Design review of a minibinder against the RteC protein

The target is the RteC protein, possibly a single domain of it.

Target sequence: MIRIKNLIQVIINFVIKKVKTVNNKKKVIWTGSQIDLMEIVYMIYMTEKVFNEKGRHATINELAEAIFTLMNKKVPATPTKVVDNLKKRHDPKELSILYKVLKKLYHLF

Starting binder sequence: DTITITVPPGATPDEKNAAIFDGLVEAVREVADAEDAYERNGRSPAARRRFKRRVRELFESYDRAFDAV

Backbone model:
């Protein structure tokens, strides 16, 4: 419990410290689509490794807010609806960033 | 661990696409678990080889399951 709660805080603090350690405060910009970024948020959610301060798995909404804000992008009004839409896309080999990342890992090995 | 994609008889296109995506999510979750095992084993060269093999198995299993659908 205590270690799990601290893990979420450590991830947030690590990201904030990384951004704040550069002289001109480096910011990252997501240049992909909203749906691709939301798919990455969903991947992180599905790992079950991120917890909120209450010691429960971070919700999709909590993760979307944190990650979209980090990437300097507008948070989707309804992140769960974006997840529902991306699940219904045909041809994940063409459309899914998760498939593309998994394929890149495969080629590295 | 084998990735399976189960599409019910009479599935709508949306239901079929969701089943395909669920298989991909399962594969990604298994990769995350394999990464945890790699870290727990000190990221040794042997642990790295096991992780690489597991990633290959998961990707190829998903790719086969997708092609069978």
């Amino acid at each position: 419990m205590i270690r799990i709660k601290n893990l979420i805080q450590v991830i947030i603090n690590f990201v904030i410290k990384k951004v704040k350690t550069v002289n001109n405060k480096k910011k990252v910009i997501w240049t992909g689509s909203q749906i691709d970024l939301m798919e990455i948020v969903y991947m992180i959610y599905m790992t079950e490794k991120v917890f909120n301060e209450k010691g429960r798995h971070a919700t999709i909404n909590e993760l979307a807010e944190a990650i979209f804000t980090l990437m300097n992008k507008k948070v989707p009004a309804t992140p769960t609806k974006v997840v529902d839409n991306l699940k219904k896309r045909h041809d994940p080999k063409e459309l899914s960033i998760l498939y593309k990342v998994l394929k890149k890992l495969y080629h590295l090995f | 661990d084998t990735i399976t994609i189960t599409v019910p008889p009479g599935a709508t296109p949306d239901e079929k696409n969701a089943a395909i995506f669920d298989g991909l999510v399962e594969a990604v979750r298994e990769v995350a678990d394999a990464e945890d095992a790699y870290e727990r084993n000190g990221r040794s060269p042997a642990a790295r080889r096991r992780f690489k093999r597991r990633v290959r198995e998961l990707f190829e299993s998903y790719d086969r399951a997708f092609d069978a659908v």

All structures and binding effects here are computed rather than measured, and they may be mistaken.

1. F21L, L24F, R56G and E60D together are predicted to be strongly unfavorable for binding. In the starting binder, helix 1 sets F21 among target E39, Y42, L86, K87 and L98, and L24 against target L98 and Y99. On helix 2, binder R56 and E60 both touch target Y106, with E60 hydrogen bonding to it. The variant has no reliable pose, so its new contacts are unknown. It removes a well-surrounded ring, enlarges a nearby side chain and puts glycine in a helix, and any of these could be costly. The starting design remains the running best.

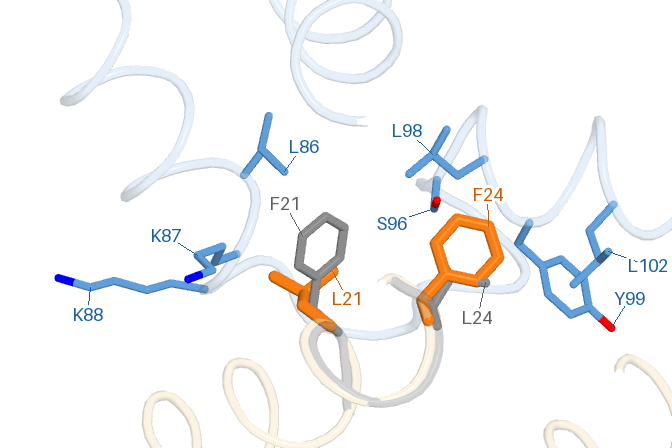
F21L and L24F near target L86, K87, L98 and Y99, with the variant laid onto the earlier design's pose, the old side chains gray, the new ones orange and the target's residues blue. These views use one predicted model apiece and draw its polar contacts as dashes; the text counts only contacts that most of the models share.

2. The variant with L24V, A32W, F59M and F66H is predicted to bind far more weakly than the running best. Binder V24 still meets target L98 and Y99, while W32 leaves target T47 for L7, I11 and M43. On helix 2, M59 keeps target Y99, L102 and K103 but loses Y106, and H66 keeps target K93 but loses P92. Despite some new contacts elsewhere, the salt bridge from binder D22 to target K87 disappears, as does the contact of binder V25 with target Y42. The binder may sit differently, but no single mutation can be blamed. None is kept.

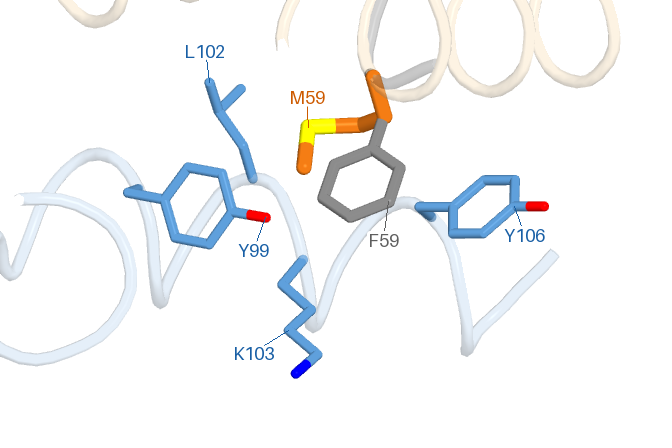
F59M beside target Y99, L102, K103 and Y106, with the old binder laid onto the new pose.

3. If A18L, F51N and R56K are introduced, binding is expected to weaken sharply. Binder A18 lies close enough to target K87 for a hydrogen bond between their backbones, and binder F51 and R56 rest on target F109 and Y106, respectively. The variant cannot be placed with confidence. Leucine may crowd the close backbone approach, and asparagine is a poor partner for a phenyl ring, but both explanations are inferences. The running best is unchanged.

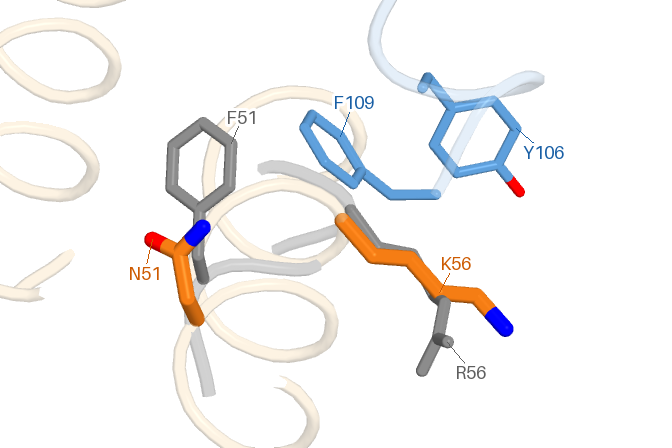
R56K and F51N with target Y106 and F109.

4. My read of the prediction for L24Q is a large loss in affinity. The leucine on binder helix 1 lies against target L98 and Y99, and with glutamine there the model finds no dependable pose. Because this mutation is made alone, the loss belongs to position 24. The likely reason is that a polar amide is costly to bury against a hydrophobic patch that leucine fits well. L24 stays.

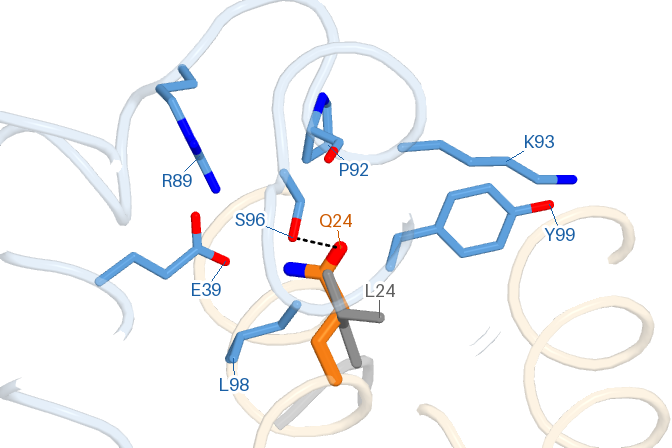
L24Q among target E39, R89, S96, L98 and Y99.

5. If V28M is engineered into this binder, the target is predicted to find it a tighter partner. Valine at this helix 1 position reaches only target M43, whereas methionine keeps that contact and extends to target L102. Binder D36 stops packing against target K49, but the net result is still a gain. The longer, flexible side chain probably fills hydrophobic space that valine leaves open. V28M is carried forward, and this variant becomes the running best.

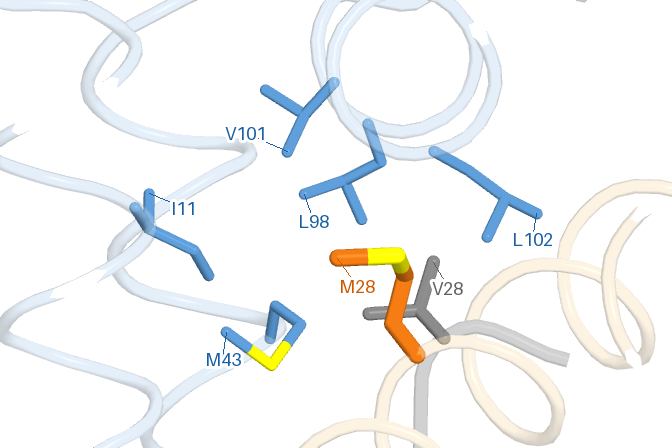
V28M with target M43, L98, V101 and L102.

6. The L24K variant's predicted binding is far weaker than that of the running best. The lysine keeps leucine's contacts with target L98 and Y99 and adds a salt bridge to target E39 and a hydrogen bond to target S96. However, it also brings its positive charge near target R89, and binder D22 loses its salt bridge to target K87. As with glutamine, the new polar group probably cannot repay the cost of burial here, even when it finds partners. The mutation is dropped.

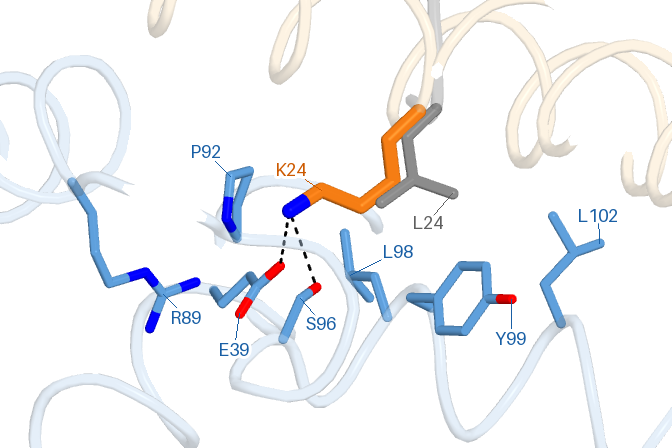
L24K among target E39, R89, S96, L98 and Y99.

7. L24Y, V31T, F59I and F66W are, as a set, computed to be highly unfavorable. Beforehand, binder L24 meets target L98 and Y99, and binder V31 only grazes target L102 and L105. Binder F59 spans target Y99, L102, K103 and Y106, while binder F66 covers target P92 and K93. No trustworthy pose emerges afterward. Tyrosine may be too bulky for position 24, which has already proved sensitive, but the other mutations could contribute too. None is retained.

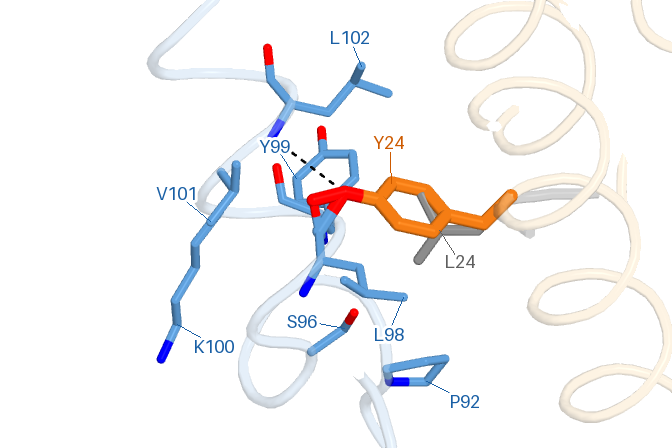
L24Y near target P92, S96, L98, Y99 and L102.

8. Against the running best, the variant carrying F21D, A32L, F59Y and Y62F binds much more weakly in the model. It has no credible pose from which to read contacts. F21D is the natural suspect, since it replaces a ring that touches target Y42, L86 and L98 with a short acid that would lie near target E39. The other mutations alter binder A32, which only brushes the target, and the binder rings F59 and Y62, both against target Y99. Their separate effects cannot be read from this variant, which is set aside.

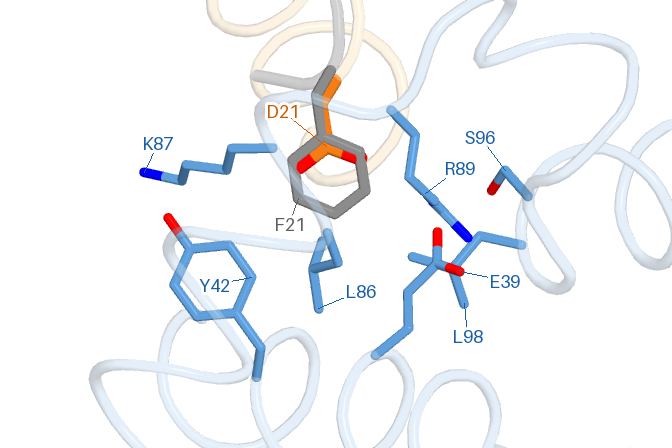
F21D among target E39, Y42, L86, K87 and L98.

9. With E60L in the binder, binding is predicted to stay about the same. The glutamate on helix 2 both touches and hydrogen bonds to target Y106, and leucine keeps only the packing. Either that hydrogen bond is worth little, or nonpolar contact with the ring makes up for it. The running best keeps E60.

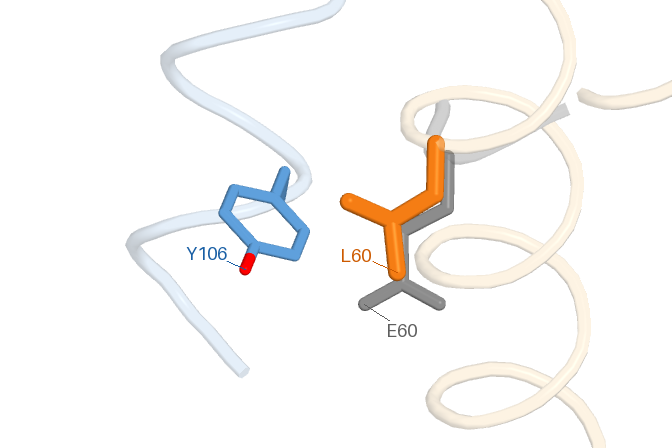
E60L beside target Y106.

10. For R43L, I read the prediction as no real difference in affinity. Binder position 43 lies in a loop, and neither arginine nor leucine makes lasting contact with the target there. That probably explains why removing a charge goes unnoticed. The mutation is not carried forward.

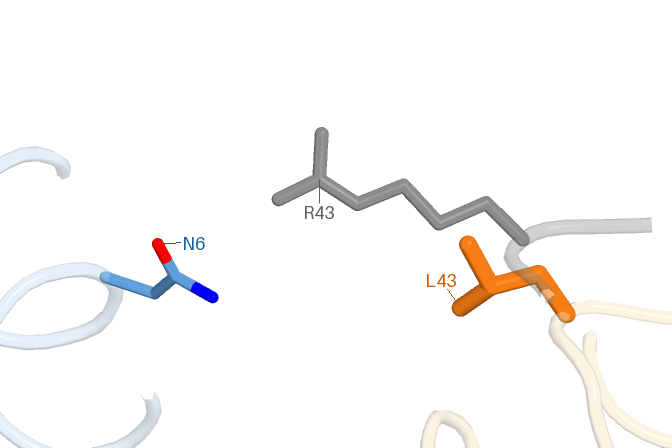
R43L with target N6.

11. Given A32I, E35Q, F59Y and F66Y, the binder is expected to be a tighter partner for the target. On helix 1, alanine only skims target L7, T47 and K49, whereas I32 settles against target M43, T47 and K49. Binder Q35 gives up the glutamate's contact with target V10. On helix 2, both tyrosines preserve the phenylalanines' packing and add a hydrogen bond, Y59 to target Y99 and Y66 to target D91. Fuller packing and the added hydroxyls are plausible sources of the gain, though credit cannot be divided. F59Y also appears in variant 8, so that loss says little about it. All four mutations enter the running best.

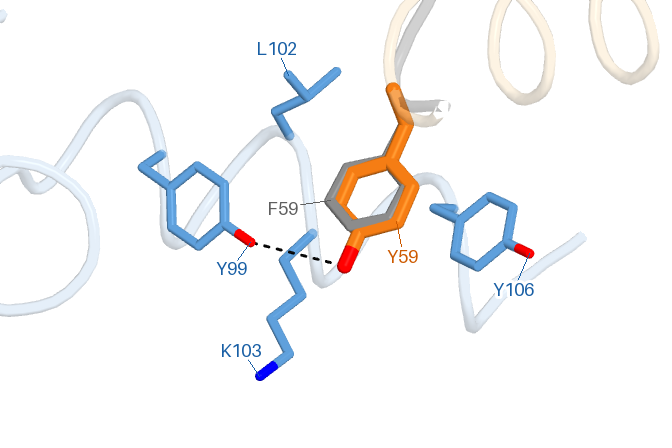
F59Y against target Y99, L102, K103 and Y106.

12. For the variant with L24M, Y38S and Y66A, modelled binding is weaker than that of the running best. Binder M24 holds target L98 and Y99 and also reaches L102, and binder position 38 has no stable target contact either way. Binder A66 still touches target K93 but loses the tyrosine's cover of P92 and its hydrogen bond to D91. On helix 1, N17 shifts its hydrogen bond from the backbone of target K88 to that of R89, and F21 loses target L98. Removing the ring at 66 is a plausible cause, but methionine at 24 may also disturb the fit. The variant is dropped.

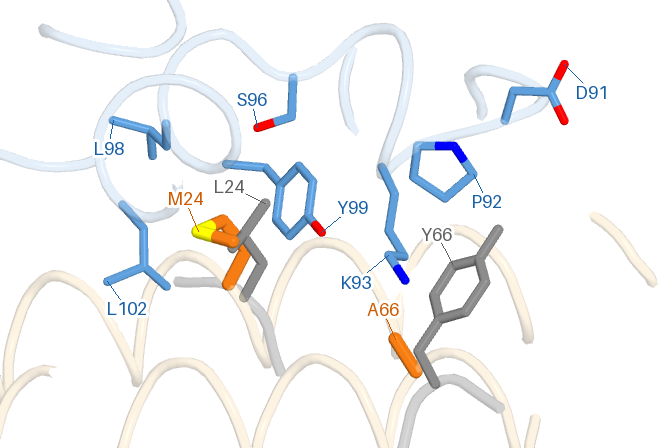
L24M and Y66A with target D91, P92, K93, L98, Y99 and L102.

13. The combination of R29F, V55I, Y59I and E60N is predicted to be very unfavorable. Binder F29 adds target T47 to the arginine's contact with M46, and binder I55 keeps target L105 but trades F109 for Y106. Binder I59 retains only target L102 and K103, losing Y99 and Y106, and binder N60 lets go of target Y106. Although binder K52 and R56 form new contacts with that tyrosine, binder I32 loses target M43 and K49, and binder D33 loses its salt bridge to target K49. The short, branched isoleucine may reach too little at 59, but with changes on both helices the cause is uncertain. Nothing is kept.

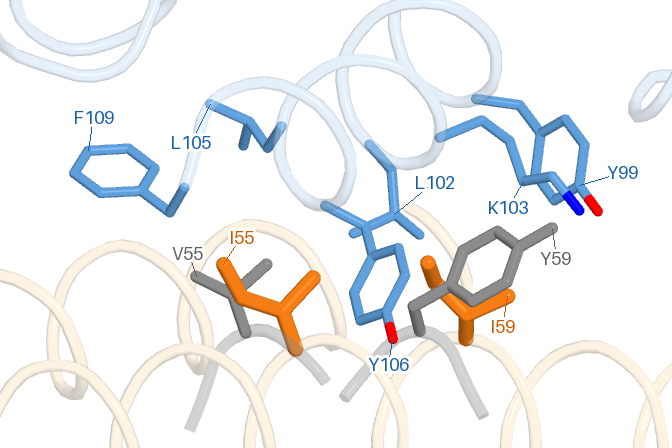
Y59I and V55I with target Y99, L102, K103, L105, Y106 and F109.

14. The P13E variant and the running best are predicted to bind about equally. Position 13 on binder helix 1 makes no persistent target contact as proline or as glutamate, so a neutral result is unsurprising. Binder I32 loses its contact with target K49 at no evident cost. The running best stays as it is.

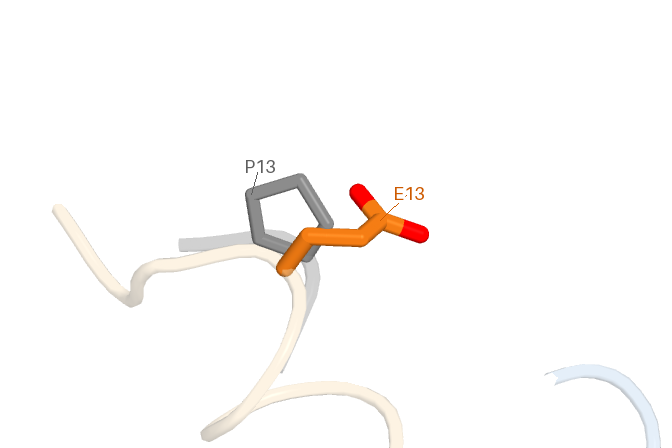
P13E, with no target residue close enough to be drawn.

15. If A18G is introduced, computed binding remains roughly level. Glycine preserves the hydrogen bond between the binder's backbone and that of target K87. That bond needs no side chain, which probably makes alanine's methyl group dispensable. With no gain, A18 is retained.

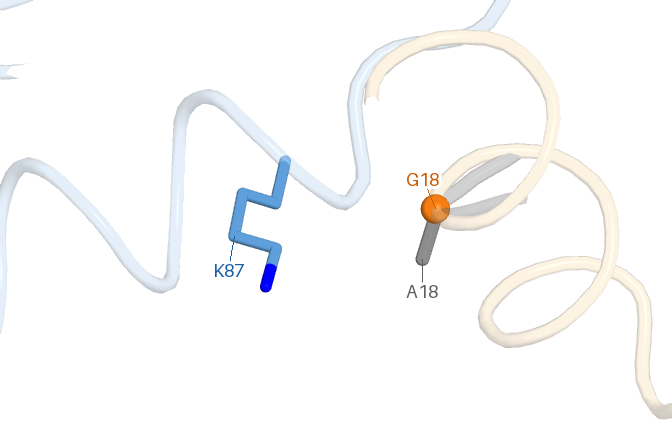
A18G beside target K87.

16. Taking P13E, F51Y and Y59K together, my read of the prediction is a gain in affinity. Binder E13 again stays clear of the target, and binder Y51 rests on target F109 as phenylalanine does. Binder K59 gives up the tyrosine's packing and hydrogen bond with target Y99 but still lies along target L102, K103 and Y106, presumably using its long hydrocarbon stem. These contacts do not explain the improvement. P13E alone is neutral, which points toward F51Y, Y59K or the combination. All three are carried into the running best.

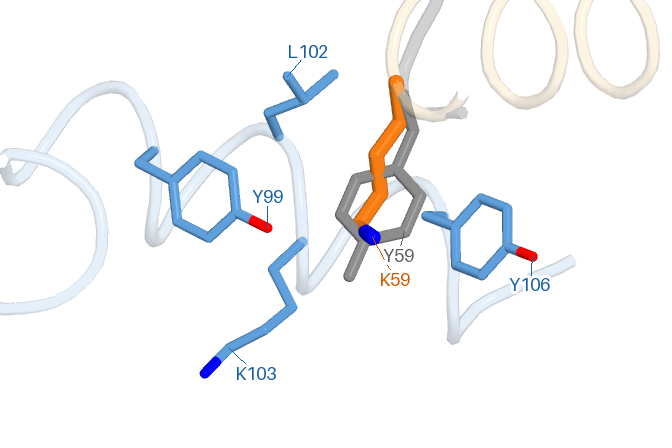
Y59K with target Y99, L102, K103 and Y106.

17. With D22E built in, the target is predicted to find the binder an essentially unchanged partner. Glutamate on helix 1 keeps the aspartate's salt bridge to target K87, and its extra length lets it touch and hydrogen bond to target Y42. The added contacts bring no clear benefit, perhaps because the longer side chain gives up more freedom on binding. D22 stays.

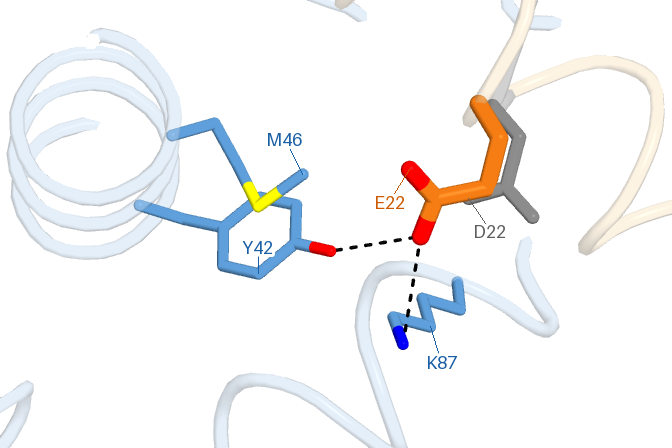
D22E with target Y42, M46 and K87.

The best design overall is variant 16, which differs from the start by P13E, V28M, A32I, E35Q, F51Y, F59K and F66Y. It is predicted to bind far better than the starting binder, and its interface is modelled with confidence.

Final binder sequence: DTITITVPPGATEDEKNAAIFDGLVEAMREVIDAQDAYERNGRSPAARRRYKRRVRELKESYDRAYDAV

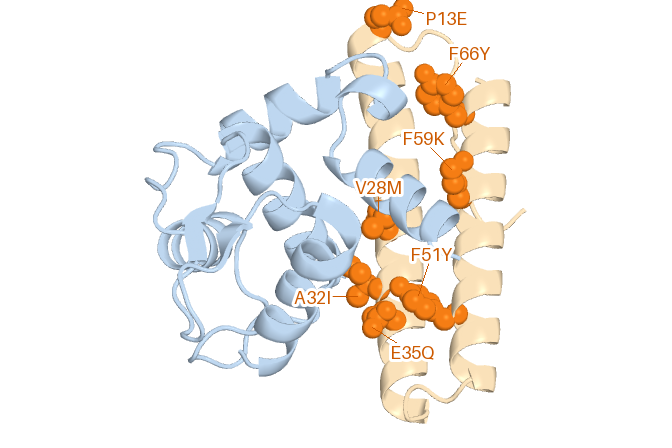
The whole final complex, with the target pale blue, the binder pale orange and the side chains that differ from the start shown as orange spheres.

The predictions favor a hydrophobic face on binder helix 1. The clearest evidence is for leucine at 24, against target L98 and Y99, and methionine at 28, which in the final model reaches target M43, L98, V101 and L102. Binder F21, beside target Y42 and L86, and I32, against target M43, complete this face, though neither is tested alone.

On helix 2, the favored designs have an aromatic ring at 51 and valine at 55 against target F109, and a ring at 66 over target P92 and K93. Position 59 accepts phenylalanine, tyrosine or lysine, each reaching target L102, K103 and Y106, while position 60 accepts glutamate or leucine. The final model also pairs binder acids with target lysines: D22 with K87, D33 and D36 with K49, and D63 and D67 with K93. Of these, only position 22 is varied, and either acid serves.

Above all, the predictions argue against glutamine or lysine at binder position 24, and no other replacement there appears in an improved variant. Less certainly, because they come with other mutations, they discourage replacing F21, enlarging A18, putting isoleucine at 59 or removing the ring at 51 or 66. Single mutations away from the interface, at binder positions 13 and 43, bring no predicted benefit, and extra polar contacts do not by themselves ensure one.